User: What surface does this nanobody cover on its target, a YhbY-family RNA-binding protein from Amygdalobacter?

Target: MTSKQRAFLIKLSHTLQANCQIGKAGLVEGNLQQLDAMLDKTELVKANVLPTFDTDLRDLANEIAKDIKAEVVIVIGRKIVFYRHSKELAKKGKALVLPR

Starting nanobody: EVKLVESGGGLVQPGGSLRLSCAASGSDFSEMKMGWYRQTPGKQRDLVADIGLLGVTDYGDSVKGRFTISRDNTKNTVYLQMNSLKPEDTAVYYCYGRELGGPPYWGQGTQVTVSS

In silico complex, binder last:
């Protein structure tokens, strides 16, 4: 992801609501399954990290991103924005068009 | 207490195959990232392969295309299928596990020796 593409995605994410939660006890696999499904539907998801994770959130974001094959757009406070190209949306002509 | 127990190591000829197993207990296995590291004397442990909560795999460069990691959450077990073994693969292989954001757990290690 280029710096230009990241800036574009950051701008889009400004108005997103954090509709995904990460860190409910014993449910992280389920949290990641939900995040994976939301990325397929929207390509850009803002997630809230619950206080159960008392670690460096940038490191946590990178771990999560690897597990769902997504990219970390930005970490602000306890929120992480993820991006992943969706082949499903691309087939419908609805995938995000990232700047060059 | 999380416990990881490796099995399947041994002596094999170059070009041969082995399958390592790691049985986990004392944790919710579905909440753990699992993997394999290996170590030769005098060196640090190197990543061989890992597998995430949703089954996404990653491999060390020297084993890509030859080794396959898999997991069976119903048996609390992670596997490493090692094909086309080379003398350079000789090492102690350690099972590794951790919850997201949590501390690492290690098995006791199993010796793999590739020699004619």
């Amino acid at each position: 992801m280029t710096s230009k593409q990241r800036a574009f995605l950051i701008k889009l994410s400004h108005t997103l609501q954090a509709n995904c939660q990460i860190g409910k006890a014993g449910l992280v696999e389920g949290n990641l399954q939900q995040l994976d499904a939301m990325l397929d539907k929207t390509e850009l998801v803002k997630a809230n990290v619950l206080p159960t994770f008392d670690t460096d959130l940038r490191d946590l974001a990178n771990e999560i991103a690897k597990d769902i094959k997504a990219e970390v757009v930005i970490v602000i406070g306890r929120k992480i924005v993820f991006y992943r190209h969706s082949k499903e949306l691309a087939k419908k002509g609805k995938a995000l068009v990232l700047p060059r | 207490e999380v416990k990881l127990v490796e099995s399947g190591g041994g002596l094999v000829q170059p070009g041969g195959s082995l399958r390592l197993s790691c049985a986990a207990s004392g944790s919710d296995f579905s909440e753990m990232k699992m993997g394999w590291y290996r170590q030769t004397p005098g060196k640090q442990r190197d990543l061989v392969a890992d597998i995430g909560l949703l089954g996404v795999t990653d491999y060390g460069d020297s084993v890509k295309g030859r080794f396959t990691i898999s997991r069976d959450n119903t048996k609390n077990t992670v596997y490493l299928q090692m094909n086309s073994l080379k003398p350079e693969d000789t090492a102690v292989y350690y099972c590794y596990g951790r919850e997201l954001g949590g501390p690492p757990y290690w098995g006791q290690g199993t010796q793999v020796t590739v020699s004619s």

Model: It covers a mostly helical face, where the target's hydrophobic V28, L32, F53, L60 and I64 lie among the charged E29, E63, K66, D67 and K69. Numbering runs sequentially along each chain, with no antibody scheme. All the structures and outcomes here are computed predictions about the interface, not measurements.

User: What does L53I do in the binder's CDR2?

Model: L53 rests against target V28, E29 and L32. The edit is predicted to be neutral, so leucine stays. Isoleucine keeps E29 and L32 but loses V28, suggesting some tolerance for a different hydrophobic shape.

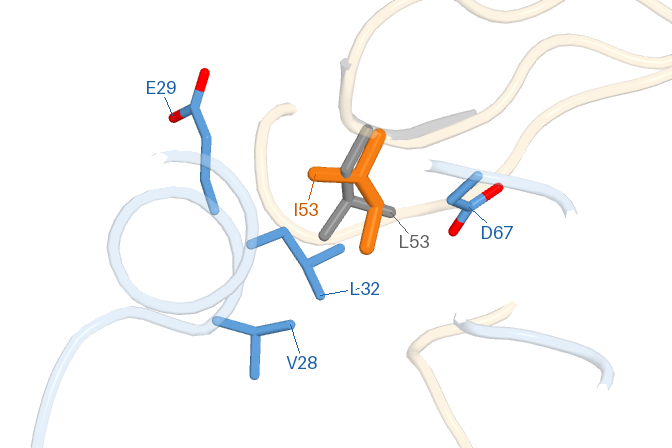
L53I near target V28, E29 and L32, with the old side chain gray, the new one orange and target residues blue. These views use one predicted model apiece and draw its polar contacts as dashes; a bond that most other predictions lack is treated as absent in the text.

User: And L54E/L100R?

Model: Binder L54, in CDR2, touches target L32 and Q33, while L100, in CDR3, sits among target V28, F53, L60, E63 and I64. Predicted affinity is far lower, and the pair is dropped. No reliable pose emerges. Putting charges against hydrophobic surface is probably costly, though neither edit can be singled out.

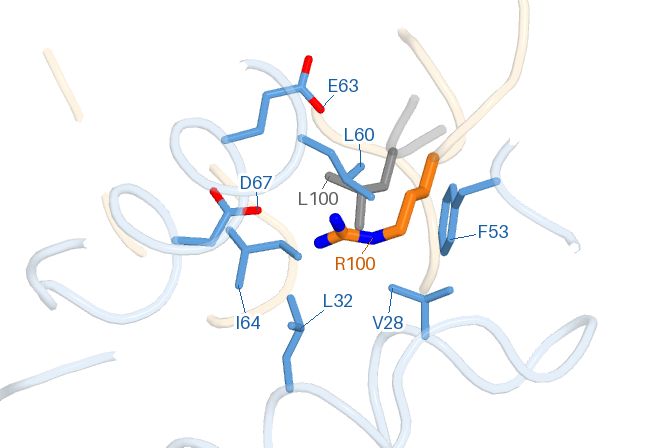
L100R laid onto the earlier design's pose, near target V28, F53, L60 and I64.

User: How about D50G/G52L in CDR2?

Model: D50 forms a salt bridge with target K66, and G52 only grazes target D67. This design comes out behind in the prediction and is set aside. The binder sits differently, with its L52 against target L27 and E63 and its G50 just brushing V28. The lost bridge, the added bulk or both may be responsible.

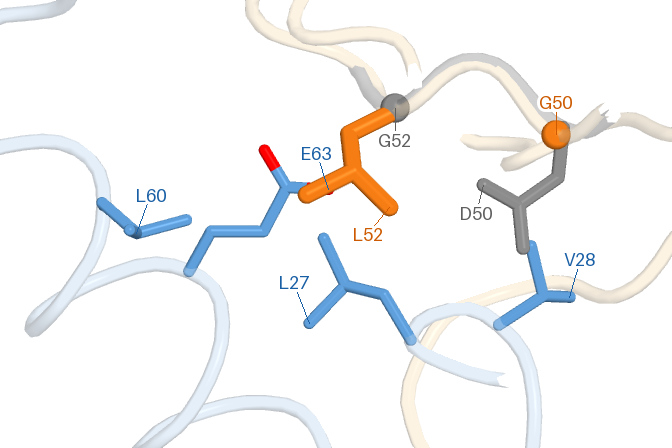
D50G/G52L near target L27, V28 and E63, with the old binder laid onto the new pose.

User: What happens with K33R in CDR1?

Model: K33 lies near another positive charge, target K66. The edit is expected to help and enters the working design. Arginine still neighbors K66, but now packs against it and forms a salt bridge with target D67. Its longer reach and broad charged group probably make that pairing possible.

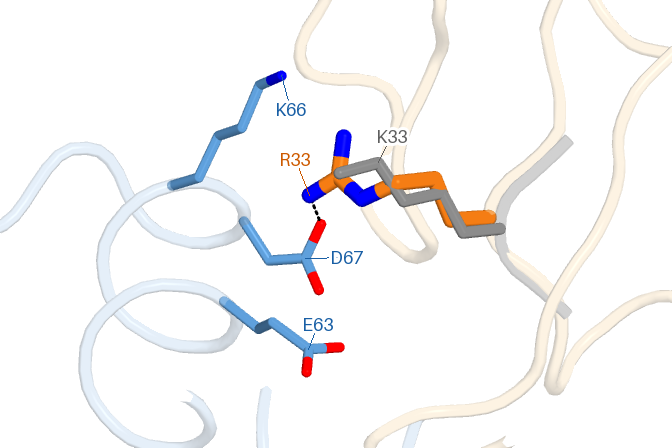
K33R beside target E63, K66 and D67.

User: What about S30R/R33W in the same loop?

Model: S30 has only a glancing contact with target E29, while R33 holds the bridge to target D67. The design is predicted to bind far more weakly, so both stay as they are. The binder cannot be placed with confidence. Losing the bridge is one possible cause, and fitting two large side chains is another.

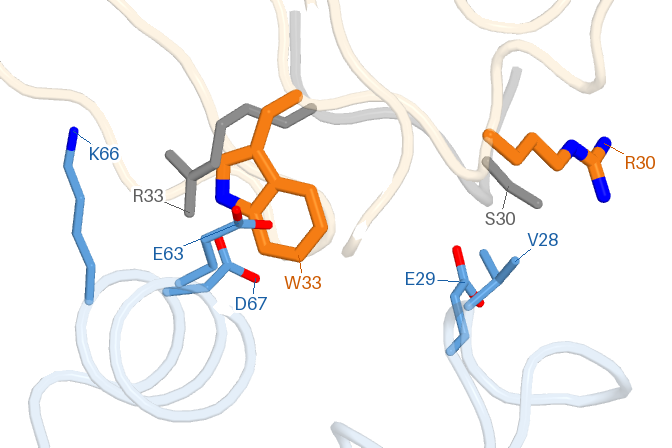
S30R/R33W with target E29, K66 and D67.

User: And D50H/E99D?

Model: D50 pairs with target K66, and E99, in CDR3, hardly reaches target E63. The edits are predicted to be strongly deleterious and are not kept. Neither new residue holds a stable contact, binder R33 leaves K66, and binder L53 leaves target E29. Both designs lacking D50 fall behind, which hints that its charge matters, but neither isolates it.

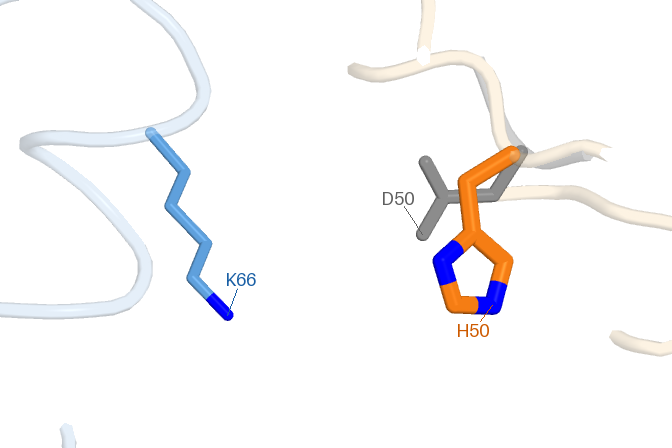
D50H beside target K66.

User: What does E31L do in CDR1?

Model: E31 lies against target G26, L27 and V28 and hydrogen-bonds to the backbone of L27, V28 and E29, despite E29's like charge. The design comes out far behind in the prediction, so glutamate remains. Leucine finds no lasting contact, and binder L53 loses V28 and E29. The carboxylate probably anchors the loop by accepting bonds from backbone NH groups, which a hydrocarbon cannot do.

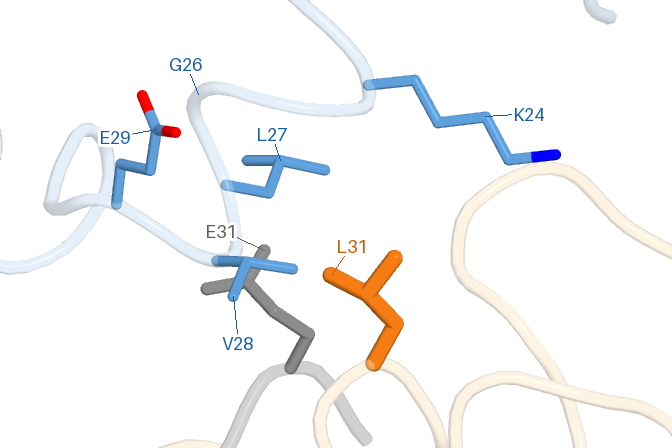
E31L near target G26, L27, V28 and E29.

User: How does L54N fare?

Model: L54 leans on target L32 and Q33. Predicted affinity is much lower, and the edit is discarded. Asparagine merely skims target E29, L32, D67 and I68, suggesting that a small polar amide cannot replace leucine's hydrophobic packing.

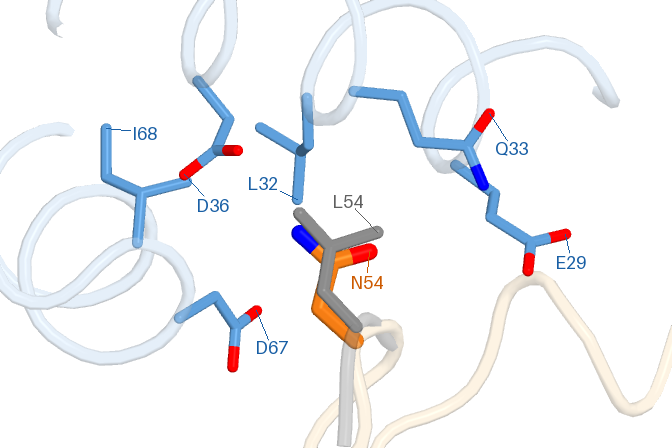
L54N among target E29, L32, Q33 and I68.

User: And L54D?

Model: This replaces the same leucine on target L32 and Q33. It is expected to hurt greatly, so L54 stays. There is no dependable pose to read contacts from, but aspartate plausibly suits neither the hydrophobic L32 nor the target's nearby acids.

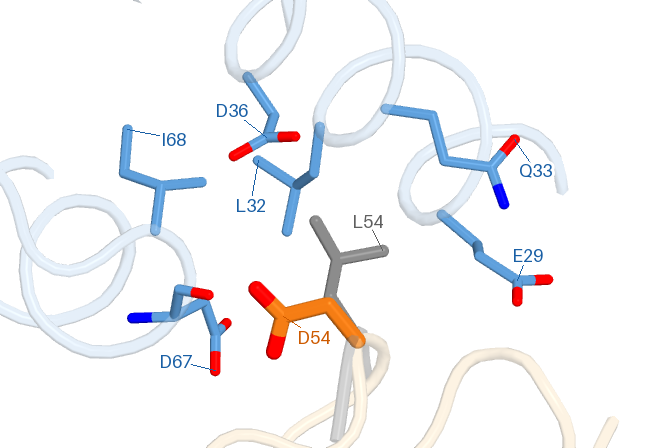
L54D laid onto the earlier design's pose, near target L32, Q33 and D36.

User: What about D28T/L54R?

Model: Binder D28, in CDR1, just brushes target G26, and L54 covers target L32 and Q33. The pair is predicted to bind much more weakly and is left out. Arginine keeps both contacts and adds a salt bridge to target D36, while T28 has no consistent partner. Elsewhere, binder E31 loses G26 and binder L53 loses L32. Those losses may outweigh the bridge, though each edit's share is unclear.

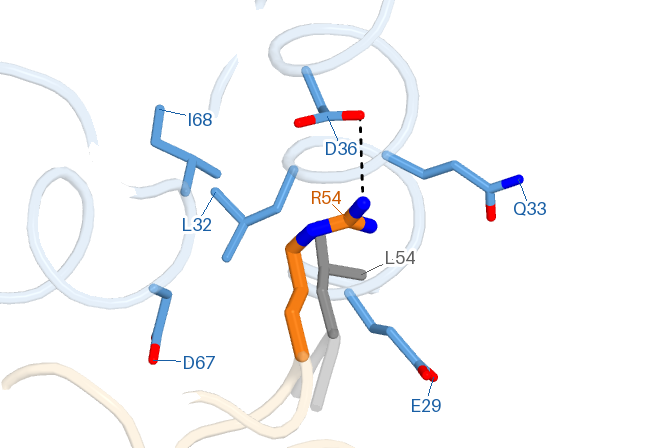
L54R with target L32, Q33 and D36.

User: What comes of L53N/L54Y?

Model: Together these leucines cover target V28, E29, L32 and Q33. The prediction puts this design far behind the working design, which is unchanged. Its pose is uncertain, so I can only infer that a polar residue at 53, a bulky ring at 54 or both spoil the hydrophobic fit.

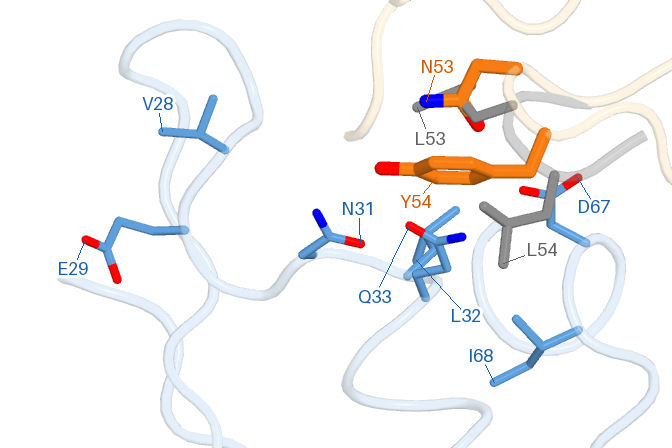
L53N/L54Y near target V28, E29, L32 and Q33.

User: And R98K in CDR3?

Model: R98 makes a salt bridge with target E63. Predicted affinity is higher with lysine, which joins R33 in the working design. K98 makes the same bridge, so the contacts do not explain the gain.

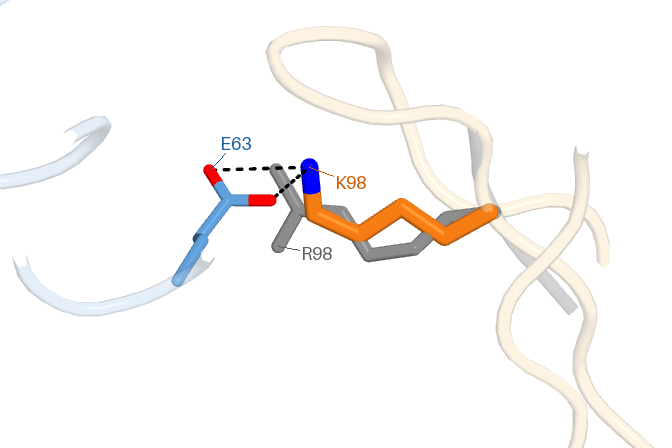
R98K beside target E63.

User: What does L100E do?

Model: L100 nestles among target V28, F53, L60, E63 and I64. The edit is predicted to be highly deleterious, and leucine is retained. Glutamate packs only against E63, close to the negative charges of both E63 and D67. Binder R33 and G101 gain hydrogen bonds, but binder E31 loses its bonds to the backbone of V28 and E29. Lost hydrophobic packing and charge repulsion probably combine to unsettle the interface.

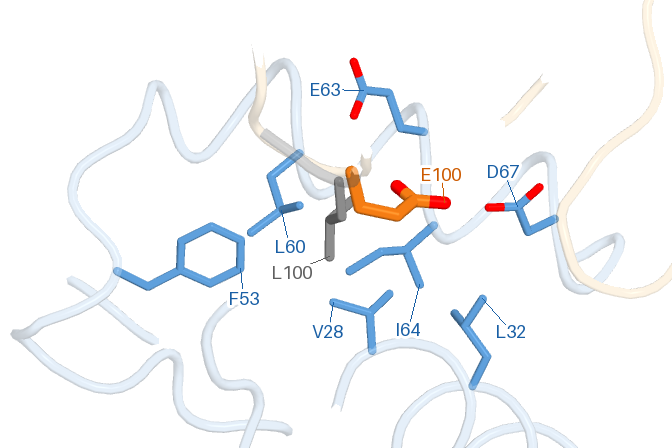
L100E among target V28, F53, L60, E63, I64 and D67.

User: How about E31K/R33K?

Model: E31 bonds to the target backbone at V28 and E29, and R33 bridges to target D67. The edits are expected to hurt badly and are not carried forward. K31 touches only V28, K33 sits near target K66 without the bridge, and binder L100 trades target V28 and F53 for L27. Although lysine at 31 might seem to complement target E29, it cannot accept those backbone bonds. That probably adds to the cost of undoing K33R.

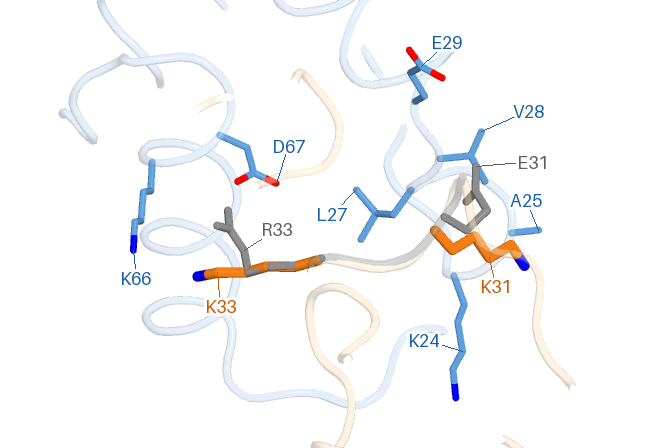
E31K/R33K near target V28, E29, K66 and D67.

User: And E31M?

Model: E31 has those backbone bonds and contacts target G26, L27 and V28. The design is predicted to bind far more weakly, so E31 stays. Methionine still touches G26 and V28 but makes no hydrogen bonds, and binder L53 loses target V28 and E29. As with leucine, a nonpolar chain seems unable to replace the carboxylate.

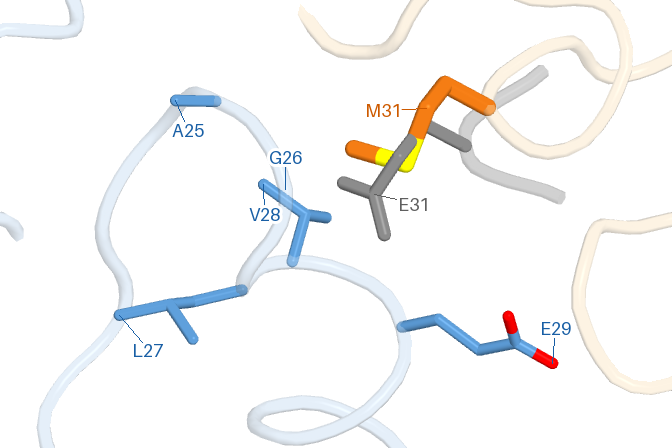
E31M beside target G26, L27, V28 and E29.

User: What happens with L54I/V56Y in CDR2?

Model: L54 contacts target L32 and Q33, and V56 contacts target D67 and K69. The pair comes out ahead in the prediction and joins the working design. I54 keeps leucine's partners and adds target D36. Y56 hydrogen-bonds to D36 and lies against D36, I68 and K69. Binder T57 gains a backbone hydrogen bond to K69, and binder D58 switches its salt bridge from target K66 to K69. Preserving hydrophobic packing while extending the interface plausibly helps, but the credit belongs to the pair.

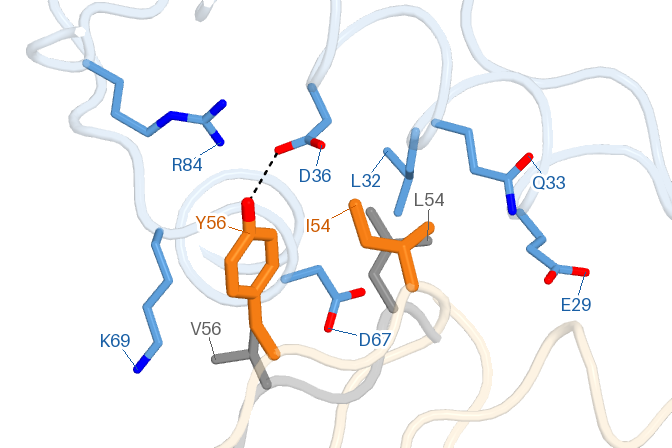
L54I/V56Y with target L32, Q33, D36, D67 and K69.

User: What about D28Q?

Model: Binder D28 makes only faint contact with target G26. Predicted affinity is essentially unchanged, and aspartate remains. Glutamine has no persistent contact, which fits a peripheral position.

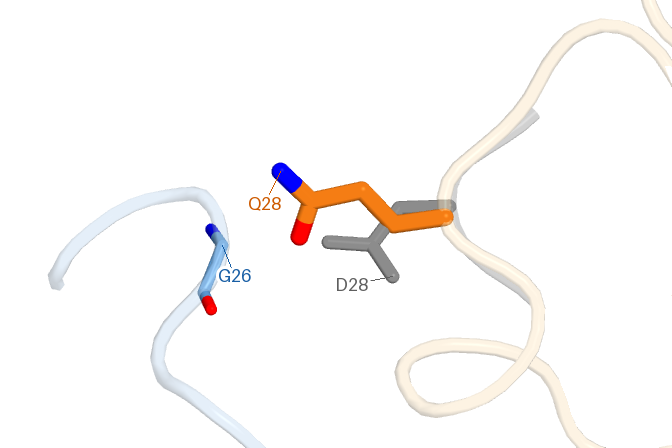
D28Q near target G26.

User: And I54K?

Model: I54 sits against target L32, Q33 and D36. Predicted affinity is far lower, so isoleucine is kept. Lysine retains only D36. Some contacts appear elsewhere, but binder E31 loses target G26 and its bond to the E29 backbone. Giving up hydrophobic contact with L32 probably shifts the binder.

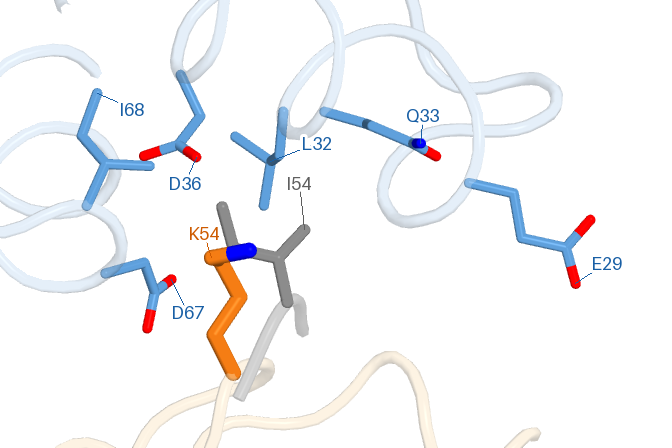
I54K near target L32, Q33 and D36.

User: Which design is best overall?

Model: The one carrying K33R/L54I/V56Y/R98K. It is predicted to bind far more tightly than the starting nanobody, with a confidently modelled interface.

Its sequence: EVKLVESGGGLVQPGGSLRLSCAASGSDFSEMRMGWYRQTPGKQRDLVADIGLIGYTDYGDSVKGRFTISRDNTKNTVYLQMNSLKPEDTAVYYCYGKELGGPPYWGQGTQVTVSS

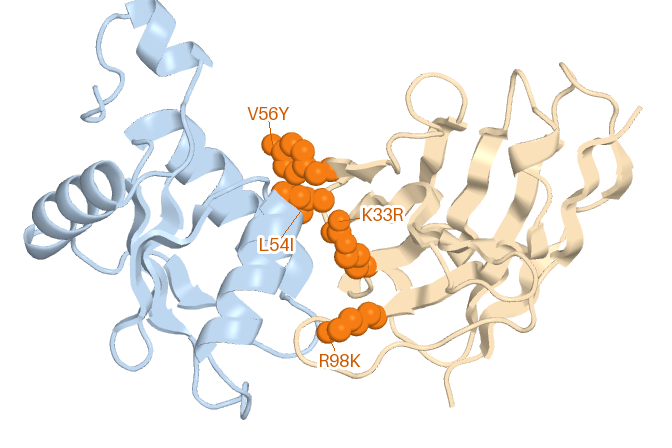
The final complex, with the target pale blue, the binder pale orange and side chains that differ from the start as orange spheres.

User: What does this target want from a binder?

Model: The predictions favor a hydrophobic center held in place by polar contacts. Binder L100 covers the patch formed by target V28, F53, L60 and I64, while leucine or isoleucine at binder positions 53 and 54 covers target L32. Glutamate at binder position 31 bonds to the target backbone at V28 and E29, and is preferred despite the neighboring acid.

Around that center, the favored design pairs binder R33 with target D67, K98 with target E63, D50 with target K66 and D58 with target K69. Tyrosine at binder position 56, seen only alongside I54 in the best design, extends the interface to target D36 and I68.

The predictions argue against charge at binder position 100, charged or small polar residues at 54, and nonpolar or positive ones at 31. Removing D50 also looks unfavorable, though that evidence comes only from paired edits. A new salt bridge is not expected to be enough when the surrounding packing is lost.